# Side-chain edits in a minibinder against SCO4036

The target is SCO4036, an uncharacterized protein from Streptomyces coelicolor. The site is a helical surface where alanines, prolines and leucines lie among charged and polar residues.

Target sequence: MIRHLVLFKLNDGVGRDEPRVLAGVEAFRALGGQIEDLRFWECAWNISDRPIAYDFAINSAVDDADALKRYLEHPAHQAGVALWREFATWVIADYEF

Starting minibinder, 77 residues: SNYENLDVEKMSTEELISTLKDMAEDYKDLDEFLKAMWIPLQELFKRKENEEDEETVKKIKEALDSVAEAFLKKRNQ

Predicted complex (target, then binder):
């Protein structure tokens, strides 16, 4: 299986309670029920009070590289990414398990 | 659906913005809205990244914010 991890950092001055941020969070929360290739889906706000902590995390799993590609290209995923690009940056890690 | 055959490359930026606002009004379900909106949204994002006119960039940003607001209002009804 492949684990796809994403850590988002809100741009400077962006608050968690802004409508655009709330919409982006709802978009990613909805993905778990929309994308058939997802074997695991979890996303949540960071709770740590540490300078190196990011703000929002996605933890997902798919069966293989073909499933990862279908997930990344899925219209609902692309829409979520487009929303988040306006107010955040992010890093990813993909690994087999 | 009224949006299945959009030719986004031939649409003006104003038409893309109007389409996104119409989608936000027409779709009641967030999942269906997300599936439909990615094509016009992706095209707007691509144009914004290549756009030098600050007023045009501002229009695109305001439209994206307006679409998000409209959808969240429906979710809270």

All structures and binding outcomes here are computed rather than measured. Each candidate is compared with the working design, the best one so far.

## Gln42Leu

Is Gln42Leu predicted to be favourable or unfavourable for binding? Neither; it looks neutral.

The edit replaces an amide in the binder's second helix with a hydrophobic side chain. Neither version can be placed reliably on the target, so there are no contacts to compare. The starting sequence remains the working design.

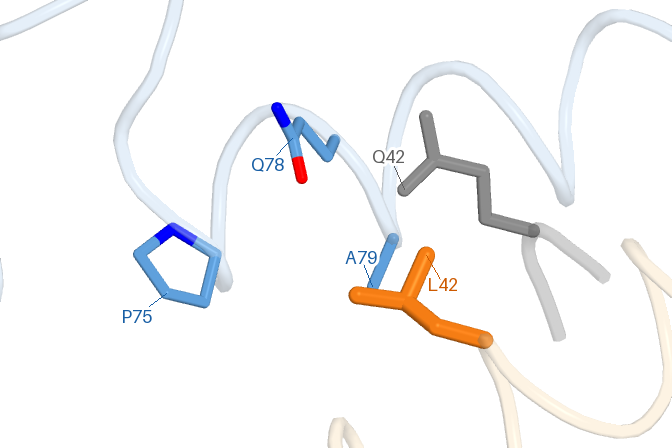
Gln42Leu with target Pro75, Gln78 and Ala79, showing the old side chain in gray, the new one in orange and target residues in blue. Here and below, any dashes link polar atoms that lie close in one sampled model; only those that persist from model to model count as bonds in the text.

## Phe71Ile

What does Phe71Ile do to predicted affinity for the target? It raises it.

The binder now takes a defined position, with Ile71 of its third helix against target Ala23. A compact aliphatic group may fit over that alanine better than an aromatic ring, though the uncertain starting pose prevents a direct comparison. Ile71 is carried forward.

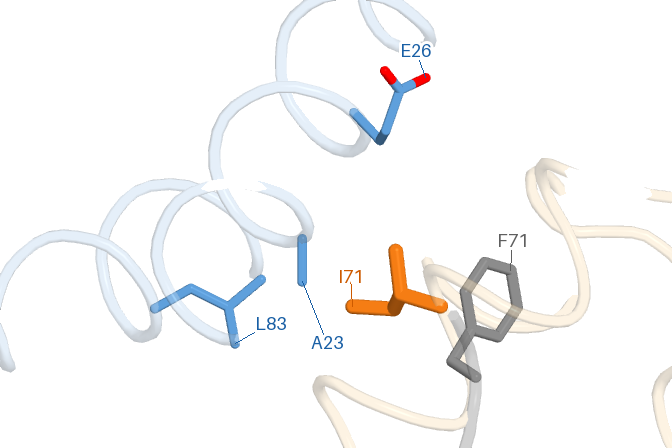
Phe71Ile with target Ala23, Glu26 and Leu83.

## Leu72Val

Is Leu72Val a predicted gain, loss or wash? A loss.

Leu72, in the binder's third helix, rests against target Pro19, Leu22 and Ala23. With the shorter valine, the binder's placement becomes uncertain. This version of the interface may depend on leucine's reach, and the working design keeps Leu72.

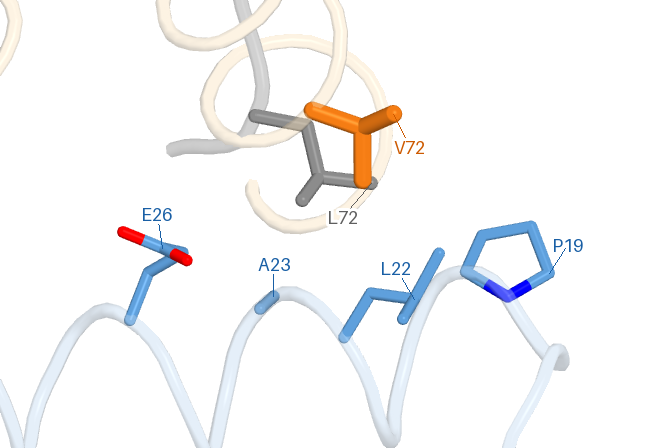
Leu72Val with target Pro19, Leu22, Ala23 and Glu26.

## Trp38Tyr

Would Trp38Tyr be expected to disrupt binding? No, binding looks undisturbed.

Trp38, in the binder's second helix, lies across target Pro75, Gln78 and Ala79. Tyrosine keeps the proline and alanine contacts but loses the glutamine, suggesting that the larger ring system adds little here. The edit is not kept.

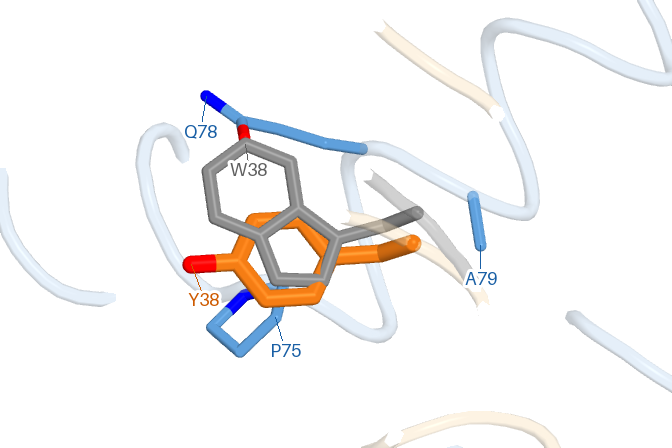
Trp38Tyr with target Pro75, Gln78 and Ala79.

## Gln42Leu on the Phe71Ile design

True or false: Gln42Leu changes the working design's predicted binding very little. False; it improves greatly.

Both glutamine and leucine touch target Gln78, but the binder shifts. Its Asp31 forms a salt bridge with target Arg29, and its Trp38 leaves target Pro75, meets target Ala27 and hydrogen-bonds to target Gln34. Binder Leu34 loses target Ala27, and binder Leu72 loses target Ala23.

Leucine is easier to bury than an amide, which may favour the new arrangement. The same edit looks neutral in the starting design, so its benefit appears to depend on binder Ile71. Leu42 is carried forward.

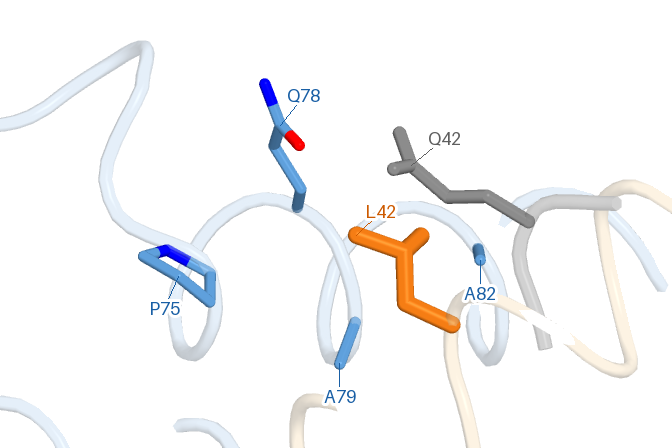
Gln42Leu with target Pro75, Gln78, Ala79 and Ala82.

## Trp38Phe

Would the Trp38Phe candidate be preferred over the working design? No; neither is predicted to bind better.

Binder Trp38 touches target Ala27, Ala76 and Ala79 and hydrogen-bonds to target Gln34. Phenylalanine, whose ring cannot donate that bond, sits on target Pro75, Ala76 and Ala79.

Binder Leu34 and Leu42 gain contact with target Ala27 and Pro75, respectively. However, binder Asp31 loses its salt bridge, and binder Glu49 approaches the like-charged target Glu86. These changes may cancel, and Trp38 stays.

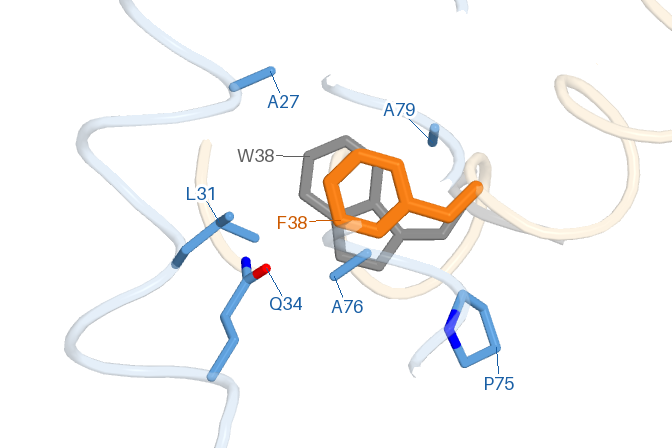
Trp38Phe with target Ala27, Gln34, Pro75, Ala76 and Ala79.

## Trp38Met

Is Trp38Met favourable or unfavourable for modelled binding? Neither; it comes out about level.

The flexible methionine settles on target Pro75 and Ala76, giving up tryptophan's links to target Ala27, Gln34 and Ala79. Binder Asp31 loses both its salt bridge and its backbone hydrogen bond to target Gln34, while binder Leu34 gains target Ala27. New nonpolar packing may offset the lost polar contacts. The working design is unchanged.

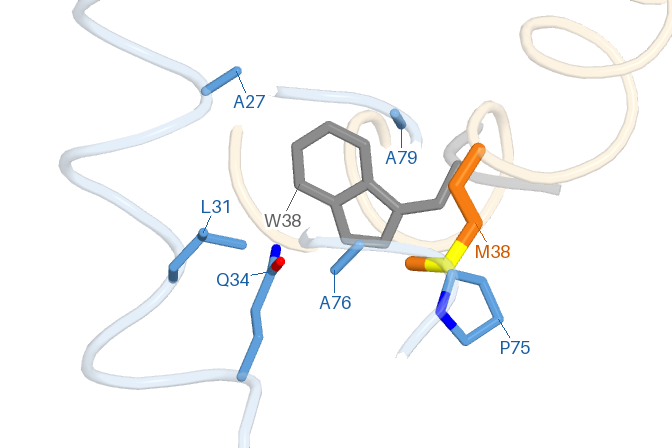
Trp38Met with target Ala27, Gln34, Pro75, Ala76 and Ala79.

## Asp31Asn

What does Asp31Asn do to computed affinity? It reduces it sharply.

Asp31, in the binder's second helix, pairs with target Arg29 and has a backbone hydrogen bond to target Gln34. Asparagine is similar in shape but uncharged, and no dependable pose emerges with it.

The charge probably matters, although Trp38Phe and Trp38Met lose the same salt bridge without penalty, so that bridge alone does not explain the drop. Asp31 stays.

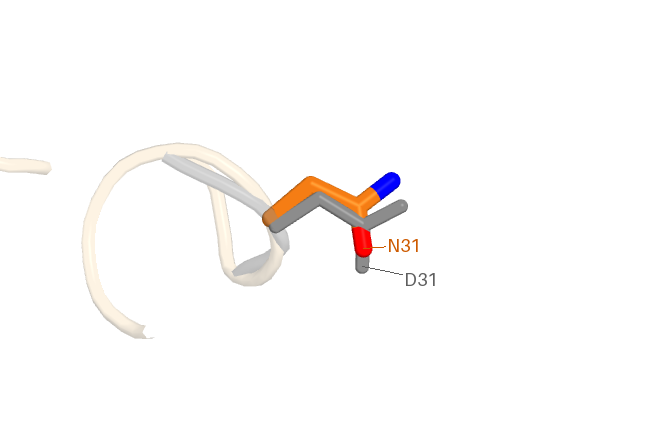
Asp31Asn, with the previous binder laid onto the new pose.

## Trp38Val

Does Trp38Val come out as a gain, loss or wash in predicted binding? A large gain.

Valine gives up tryptophan's contacts with target Ala27 and Gln34 and nestles against target Pro75, Ala76 and Ala79. Binder Leu34 reaches target Glu26, and binder Leu42 reaches target Pro75. Binder Asp31 loses its backbone hydrogen bond but keeps its salt bridge.

Phenylalanine touches the same target residues with no benefit, so the difference may lie in size. A small, branched side chain could let the surrounding helix sit better than the aromatics or the longer methionine do. Val38 is carried forward.

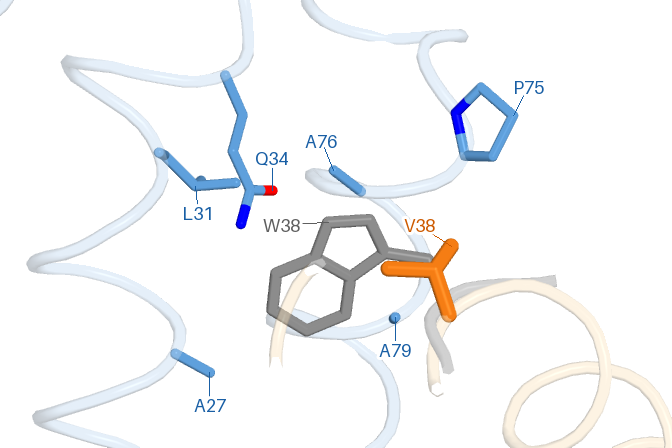
Trp38Val with target Ala27, Gln34, Pro75, Ala76 and Ala79.

## Arg75Lys

Would Arg75Lys disrupt binding to the target? No, predicted binding is about the same.

Arg75, in the binder's third helix, lies against target Glu26. Lysine keeps that contact and adds a salt bridge to the same residue. Pairing charges costs them some favourable contact with water, which may be why the bridge brings no clear benefit. The binder keeps Arg75.

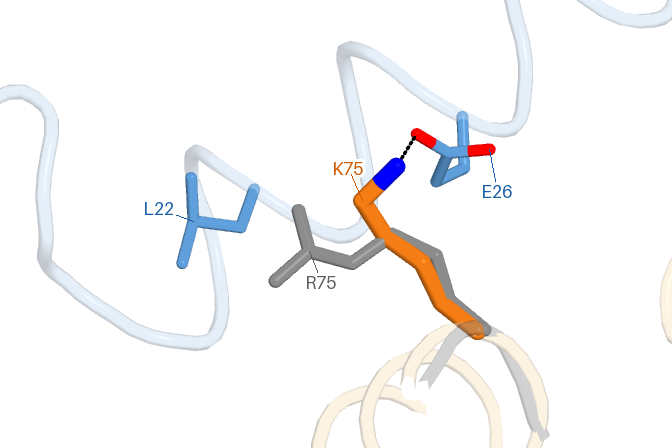
Arg75Lys with target Leu22 and Glu26.

## Ala68Gln

True or false: Ala68Gln makes little difference to computed binding. False; it deteriorates severely.

Ala68, in the binder's third helix, only grazes target Pro19, Arg20 and Ala23. With glutamine, the binder can no longer be positioned with confidence. The alanine probably marks a close approach with little room for a long polar side chain. Ala68 is retained.

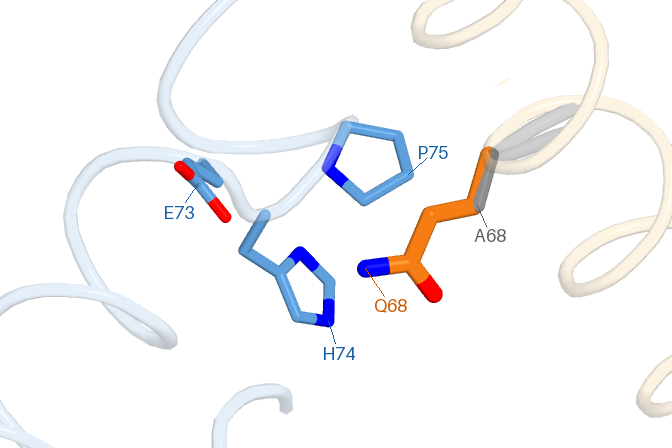
Ala68Gln with target Glu73, His74 and Pro75, with the previous binder laid onto the new pose.

## Ile39Pro

Would the Ile39Pro candidate be preferred for engaging the target? No; it and the working design are predicted to bind about equally.

Ile39, in the binder's second helix, touches target Pro75. Proline makes no consistent contact there, and binder Leu34 loses target Glu26, so both contacts seem dispensable. Proline often disturbs helices, and the contacts do not show why it is tolerated here. Ile39 stays.

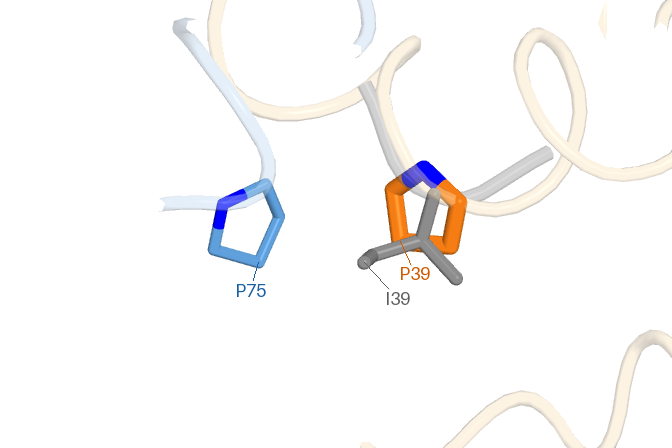
Ile39Pro with target Pro75.

## Ile39Met

Is Ile39Met expected to be favourable or unfavourable for binding? Strongly unfavourable.

Methionine still touches target Pro75, but contacts change elsewhere. Binder Asp31 loses its salt bridge to target Arg29, and the binder's positively charged Arg75 comes close to that same arginine. Binder Leu34 moves from target Glu26 to Ala27.

The longer side chain may nudge the binder into a position that trades attraction for repulsion. That would fit proline's tolerance, with extra reach costing more than a missing contact. The edit is not kept.

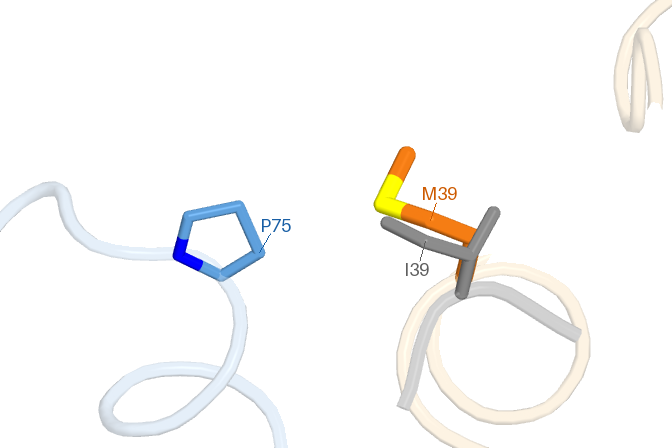
Ile39Met with target Pro75.

## Leu72Val on the Trp38Val/Gln42Leu/Phe71Ile design

What does Leu72Val do to predicted affinity in this setting? It raises it slightly.

Valine preserves leucine's contacts with target Pro19 and Leu22, and binder Arg75 now also touches target Leu22, perhaps because the shorter side chain leaves it room. The same edit is unfavourable before binder Leu42 and Val38 are present, so its effect probably depends on how the binder is seated. Val72 is kept.

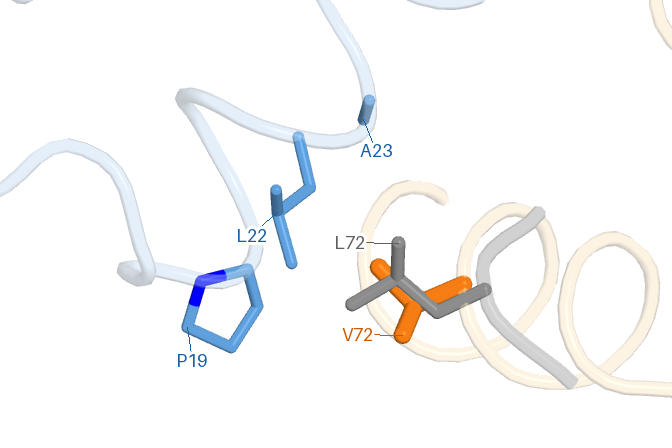
Leu72Val with target Pro19, Leu22 and Ala23.

## Trp38Val/Gln42Leu/Phe71Ile/Leu72Val

This combination ranks highest in the series, with a confidently modelled interface and far better predicted binding than the start.

Its sequence: SNYENLDVEKMSTEELISTLKDMAEDYKDLDEFLKAMVIPLLELFKRKENEEDEETVKKIKEALDSVAEAIVKKRNQ

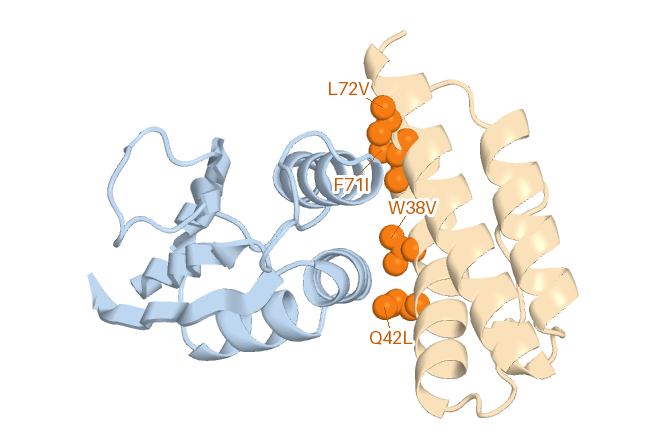
The whole final complex, with the target in pale blue, the binder in pale orange and side chains that differ from the start as orange spheres.

## What this target wants from a binder

The predictions favour two helices presenting mostly aliphatic side chains, flanked by complementary charges. On the binder's second helix, a compact Val38 and a hydrophobic Leu42 cover the target patch of Pro75, Ala76, Gln78 and Ala79, while an acidic residue at binder position 31 faces target Arg29. Binder Leu41 and Phe45 meet target Leu83, and binder Lys48 pairs with target Glu86, though no candidate tests these positions.

On the third helix, the predictions favour a small Ala68 and branched Ile71 and Val72 against the target patch of Pro19, Leu22 and Ala23. Valine's edge at position 72 is slight and appears only with the other edits in place. Either arginine or lysine suits binder position 75, beside target Glu26.

In the binder, the predictions argue against neutralizing Asp31, placing glutamine at 68 or methionine at 39, and keeping bulky aromatics at 38 or 71. They also favour retesting an edit after the pose changes, since the same side chain can fare differently in a new setting.